Engineer: The starting design is a 94-residue minibinder against a NO VEIN C-terminal domain-containing protein from Dikarya, possibly just one domain of it.

Target sequence: MAAAPQRRNVRQGDGYLPVLTHQITNNANHIAQVIKFTGGWERWMQIEFARNITNEYHKAVTCEQRIWGGGDRIDLWAESYGDEGVPHAGIELKCRTAKEVGLTFANRFHEDIKQIAKRPAVDNRPCVLYAIALTTVYEDCTTEYVNVIDPATHQPIRINYEEVVQGLYILYAIVTHGA

Starting design: GLSREDLAELIRAFQREVDEENIDEALDEAERFGQYELLLQQVARRGLAILADELADDPEHKAAARAVFRRYVRKSPVLRRFVREARREGWVAR

How does it sit?

Analyst: All the structures and outcomes here are computed, with no experimental check. The binder covers two target patches. At the first, Ile11 and Ala26 pack on the target's Val101, while Gln15, Glu17, Asp19 and Asn22 engage the surrounding loop. Helix 3 brings Gln35, Leu38, Leu39 and Gln42 against the target's nearby Leu103. At the second, Arg45, Arg46 and Trp91 meet the target helix carrying Tyr138, Glu139 and Thr142.

Engineer: With that as the template, what do I23W, Q35S and V92R do?

Analyst: They are predicted to weaken binding greatly, leaving no reliable pose. In the template, Gln35 packs on target Leu103 and hydrogen-bonds to target Asn107, which serine may be too short to reach. Ile23 and Val92 only graze the target. No single mutation can be blamed.

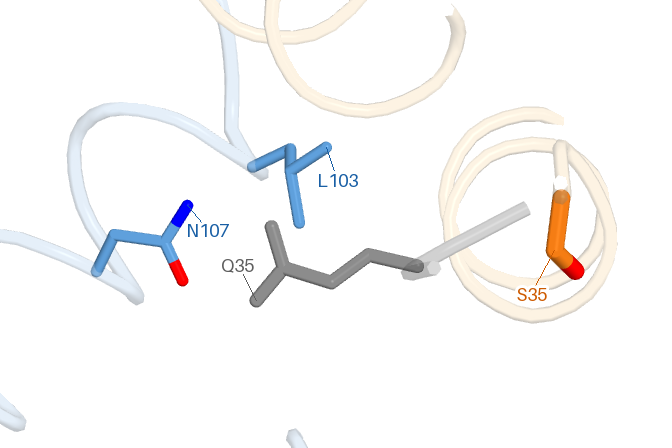
Close-up of Q35S near target Leu103 and Asn107, with the old side chain gray, the new one orange and target residues blue. Each close-up shows one of several predicted models, with close polar atoms joined by dashes; some don't hold up in repeat predictions, and the text doesn't count them.

Engineer: What about E17K, Q42E and E89T?

Analyst: The predicted effect is strongly negative, and the placement becomes uncertain. Glu17 rests on target Ala98, and Glu89 has no lasting contact. Gln42 hydrogen-bonds to the target's Leu103 backbone and Thr143. Glutamate loses the amide's hydrogen-bond donor and adds charge, one possible cause.

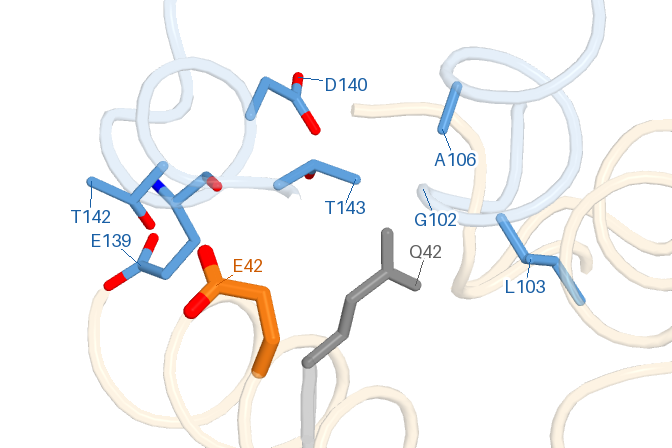
Close-up of Q42E with target residues including Leu103, Glu139 and Thr143.

Engineer: And L55V alone?

Analyst: It is predicted to strengthen binding, and this variant becomes the template. Neither leucine nor valine at this loop position touches the target consistently, so contacts don't explain the gain.

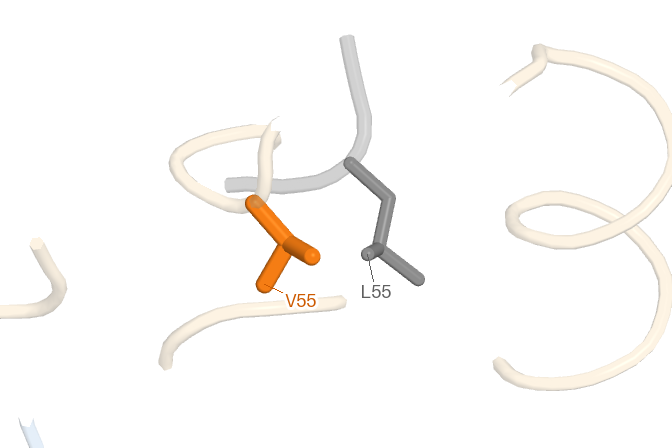
Close-up of L55V, with no target residue near enough to draw.

Engineer: How does A26G with R46G fare?

Analyst: The pair is computed to be highly unfavorable, with no trustworthy pose. Glycine removes the methyl that Ala26 sets on target Val101, and the side chain that Arg46 uses for a salt bridge to target Glu139. It may also loosen both helices.

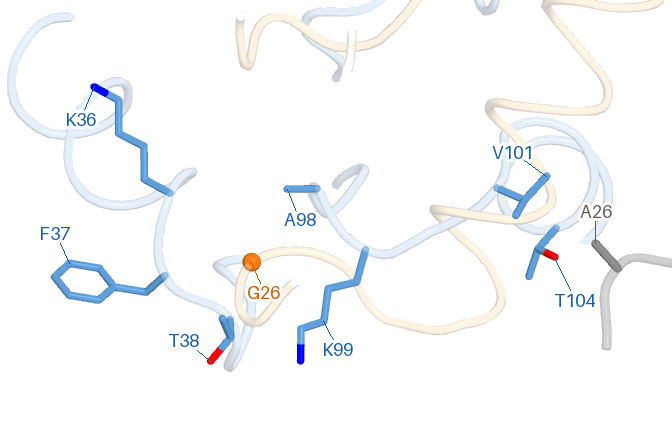
Close-up of A26G with target residues including Lys99, Val101 and Thr104.

Engineer: Suppose we take A26Q, L39M and Q42W.

Analyst: Those are predicted to weaken binding sharply, and no dependable complex emerges. Ala26 lies against target Val101, Leu39 against target Leu103, and Gln42 against target Gly102 beside its hydrogen bonds. Larger side chains at 26 and 42 might crowd this close fit, though the effects can't be separated.

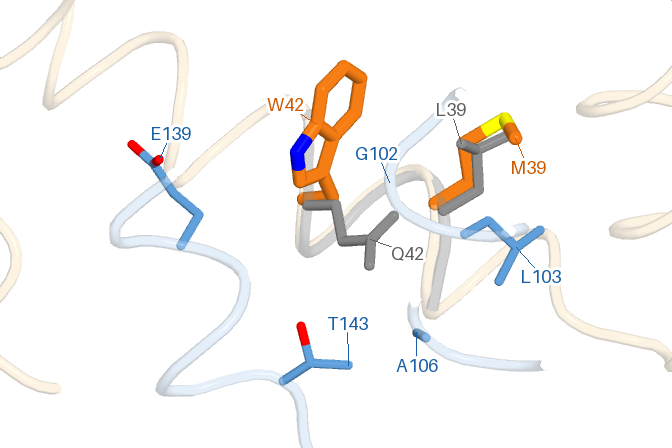
Close-up of Q42W and L39M with target residues including Gly102, Leu103 and Thr143.

Engineer: What happens with E17M and I23M?

Analyst: The predicted effect is negative and large, with the pose in doubt. Glu17 packs on target Ala98, and Ile23 just brushes target Val101. Such modest contacts don't readily account for it.

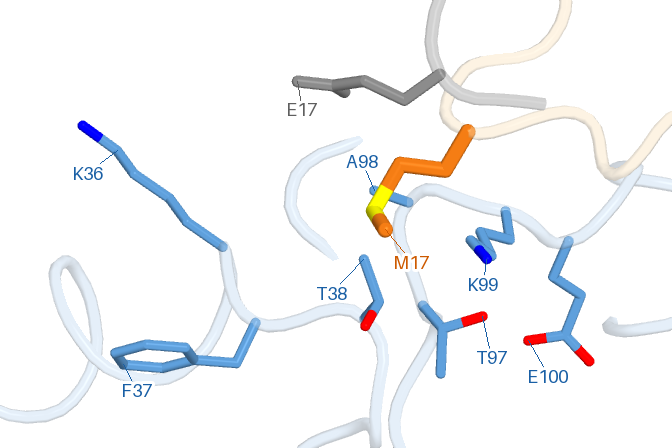
Close-up of E17M with target residues including Thr97, Ala98 and Lys99.

Engineer: And A64R, in helix 4?

Analyst: It is computed to be very unfavorable, and the binder has no clear placement. Ala64 makes no stable target contact, so the interface offers no explanation. A long, charged side chain could disturb the binder's own packing.

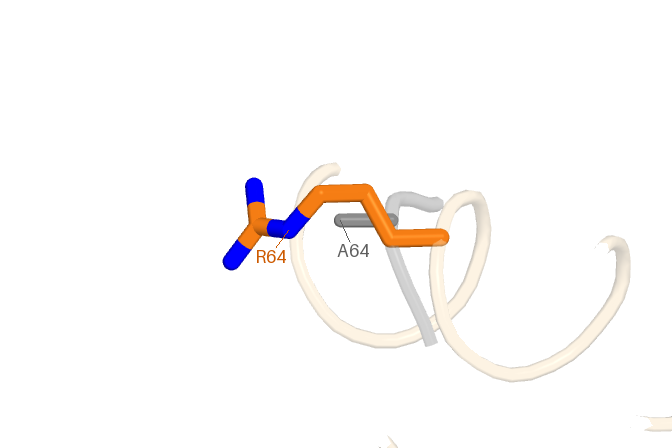
Close-up of A64R, with no target residue in drawing range.

Engineer: How about D19A with W91E?

Analyst: This variant is predicted to weaken binding. Asp19 only skims target Lys99 in the template, and Ala19 forms a backbone-to-backbone hydrogen bond with it. But Trp91 packs on target Tyr138 and Glu139, whereas Glu91 holds no contact. The Arg46 salt bridge and Arg94's packing on target Tyr138 also disappear. An acid plausibly suits this acidic patch less than a broad ring does, though the mutations aren't tested apart.

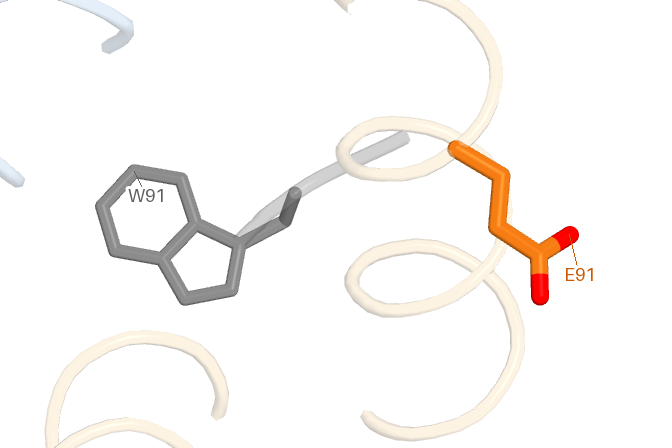
Close-up of W91E, with no target residue close enough to show.

Engineer: What do Q15L and N22S give?

Analyst: A strongly negative predicted effect, without a credible pose. Gln15 hydrogen-bonds to the target's Arg96 and the backbone of its Ala98 and Glu100, which a leucine side chain cannot do. Asn22 bonds to the backbone of target Lys99, a role serine could still fill. That makes Q15L the likelier cause, by inference.

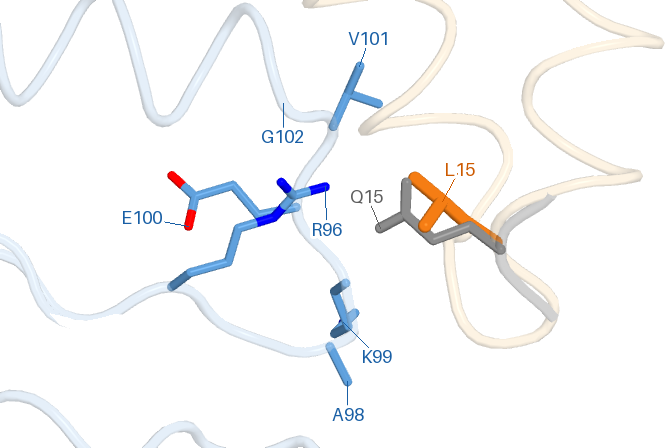
Close-up of Q15L with target residues including Arg96, Ala98 and Glu100.

Engineer: And Q42S by itself?

Analyst: It is computed to be unfavorable. Gln42 packs on target Gly102 and bonds to the target's Leu103 backbone and Thr143, while Ser42 keeps none of this. Leu38 also loses its packing on target Thr143. Polarity alone seems insufficient without glutamine's reach.

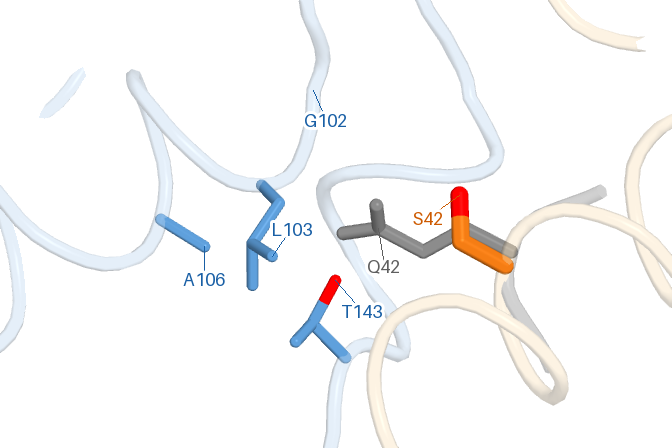
Close-up of Q42S with target Gly102, Leu103, Ala106 and Thr143.

Engineer: What about E17Q, N22D and Q42T together?

Analyst: They are predicted to weaken binding severely, and the pose is unresolved. Threonine, like serine, is probably too short to replace Gln42. Aspartate lacks the side-chain donor that Asn22 can offer the backbone of target Lys99, and Glu17 loses its charge beside target Ala98. Any of these may contribute.

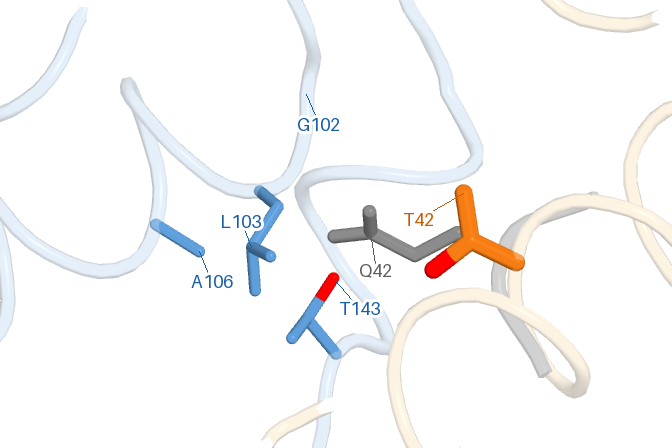
Close-up of Q42T with target Gly102, Leu103, Ala106 and Thr143.

Engineer: How does Q41P do?

Analyst: Its predicted effect is heavily negative, with no settled pose. Gln41 has no persistent target contact, but it sits in helix 3 among residues that do. Proline lacks a backbone NH and probably distorts that helix.

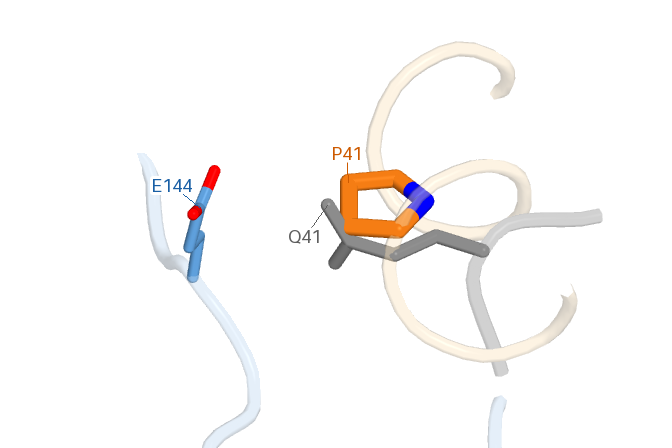
Close-up of Q41P with target Glu144.

Engineer: And Q15L, E17P and E29L?

Analyst: The combination is computed to be deeply unfavorable, and no position on the target is convincing. Leucine side chains cannot make Gln15's hydrogen bonds to the target loop, or the one Glu29 makes to target Asn107 in the template. Proline may also reshape the binder loop where Glu17 meets target Ala98.

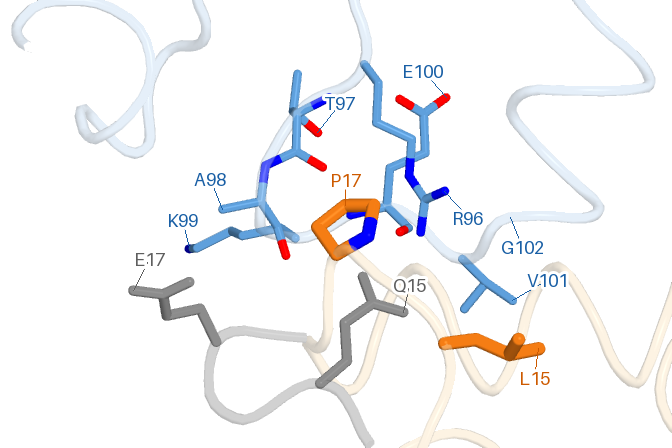
Close-up of Q15L and E17P with the target stretch from Arg96 to Gly102.

Engineer: What does Q35R do alone?

Analyst: It is predicted to weaken binding greatly, leaving the docking uncertain. Gln35 lies on target Leu103 while bonding to target Asn107. Arginine is longer, charged and can't accept a hydrogen bond through its side chain, so this spot may need a mid-sized neutral amide.

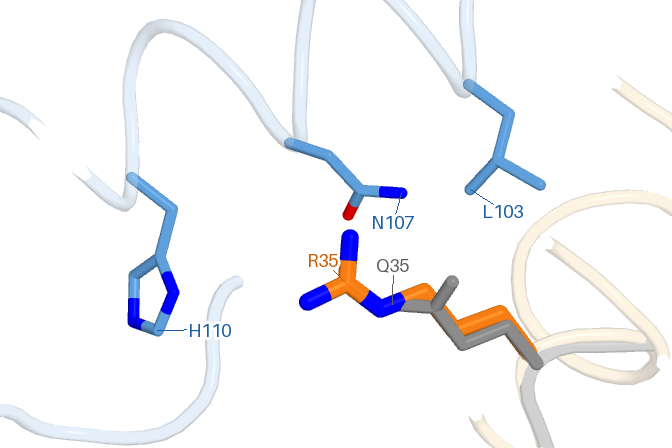
Close-up of Q35R with target Leu103, Asn107 and His110.

Engineer: How about I11L with E25K?

Analyst: The predicted effect is strongly positive, and both mutations enter the template. Leu11 packs on target Val101, as isoleucine does. Glu25 has no regular contact, but Lys25 packs on target Thr104, perhaps through its long hydrocarbon stem. Glu29 also gains packing and a hydrogen bond with that threonine. Helix 2 seems better seated, though neither mutation can be credited alone.

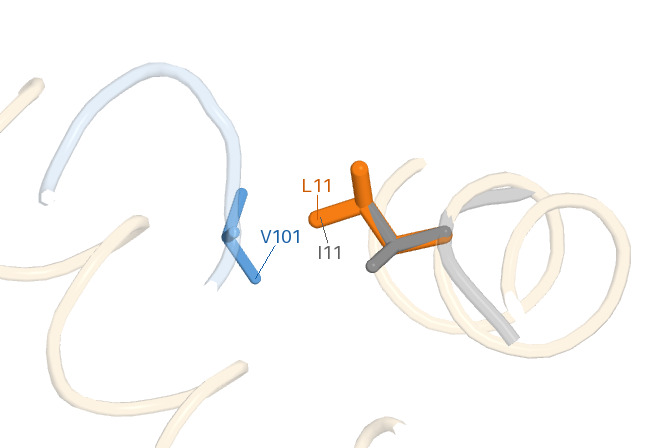
Close-up of I11L with target Val101.

Engineer: What about N22S, A49R and V78E?

Analyst: This variant is computed to be favorable and becomes the template. Ala49 hardly reaches target Glu139, whereas Arg49 forms a salt bridge with it and packs on target Tyr138, a sensible match for an acid beside a ring. Asn22 packs on target Lys99 in the preceding template, and Ser22 hydrogen-bonds to its backbone. Position 78 makes no steady contact either way. The credit can't be divided, but serine is evidently tolerated here, which adds to the suspicion on Q15L earlier.

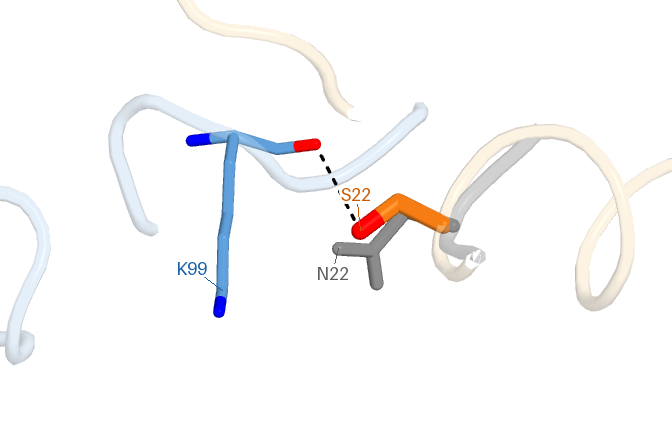
Close-up of N22S with target Lys99.

Engineer: And S22R, E29L and Q35L?

Analyst: They are predicted to weaken binding drastically, and no reliable pose remains. The leucines forfeit hydrogen bonds from Glu29 to target Thr104 and Asn107, and from Gln35 to target Asn107. Arginine also puts bulk and positive charge where Ser22 bonds to target Lys99. Lost polar pairing is a plausible cause.

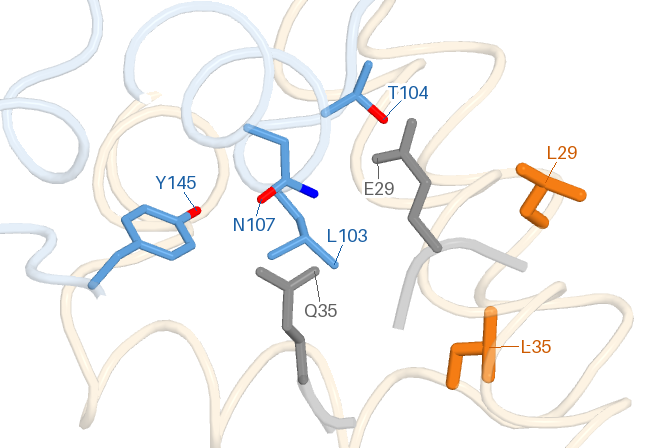
Close-up of E29L and Q35L with target Leu103, Thr104, Asn107 and Tyr145.

Engineer: What does D6E do?

Analyst: The predicted effect is essentially neutral, so the template stays. Both side chains at this helix 1 position are acidic, and neither engages the target consistently.

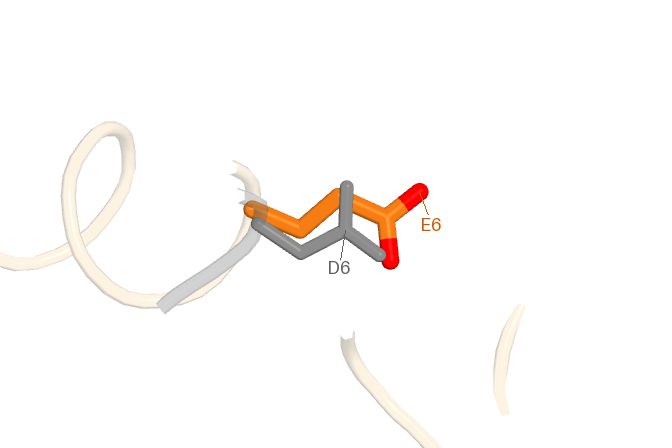
Close-up of D6E, with no target residue near enough to appear.

Engineer: Which design comes out best overall?

Analyst: The one carrying I11L, N22S, E25K, A49R, L55V and V78E. It is predicted to bind far more strongly than the start, with a confidently modelled interface.

Final design: GLSREDLAELLRAFQREVDEESIDKALDEAERFGQYELLLQQVARRGLRILADEVADDPEHKAAARAVFRRYVRKSPELRRFVREARREGWVAR

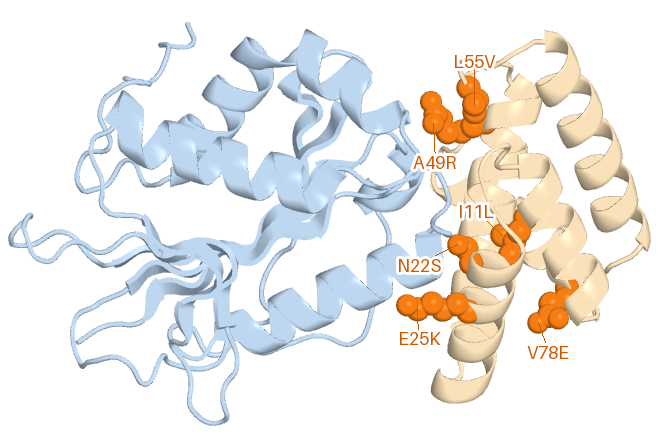
The whole final complex, with the target pale blue, the binder pale orange and side chains that differ from the start as orange spheres.

Engineer: So what does this target want from a binder?

Analyst: The predictions favor nonpolar packing bordered by well-placed hydrogen bonds. Leu11 and the small Ala26 cover target Val101, while Leu38 and Leu39 cover target Leu103. The clearest needs, backed by single mutations, are the glutamines: Gln35 for target Asn107, and Gln42 for the target's Leu103 backbone and Thr143.

On weaker evidence, they favor Gln15 and a small donor such as Ser22 against the target loop, with Glu17 on its Ala98 and Asp19 pairing with its Lys99. Lys25 and Glu29 suit target Thr104. Around the target's Tyr138, Glu139 and Thr142, they favor arginines at 45, 46 and 49 and the aromatic Trp91.

They disfavor shortening Gln42, putting arginine at 35 or 64, and placing proline within helix 3. Leucine in place of hydrogen-bonding side chains, glycine at helical contacts and an acid at 91 also look worth avoiding, though those appear only in combinations.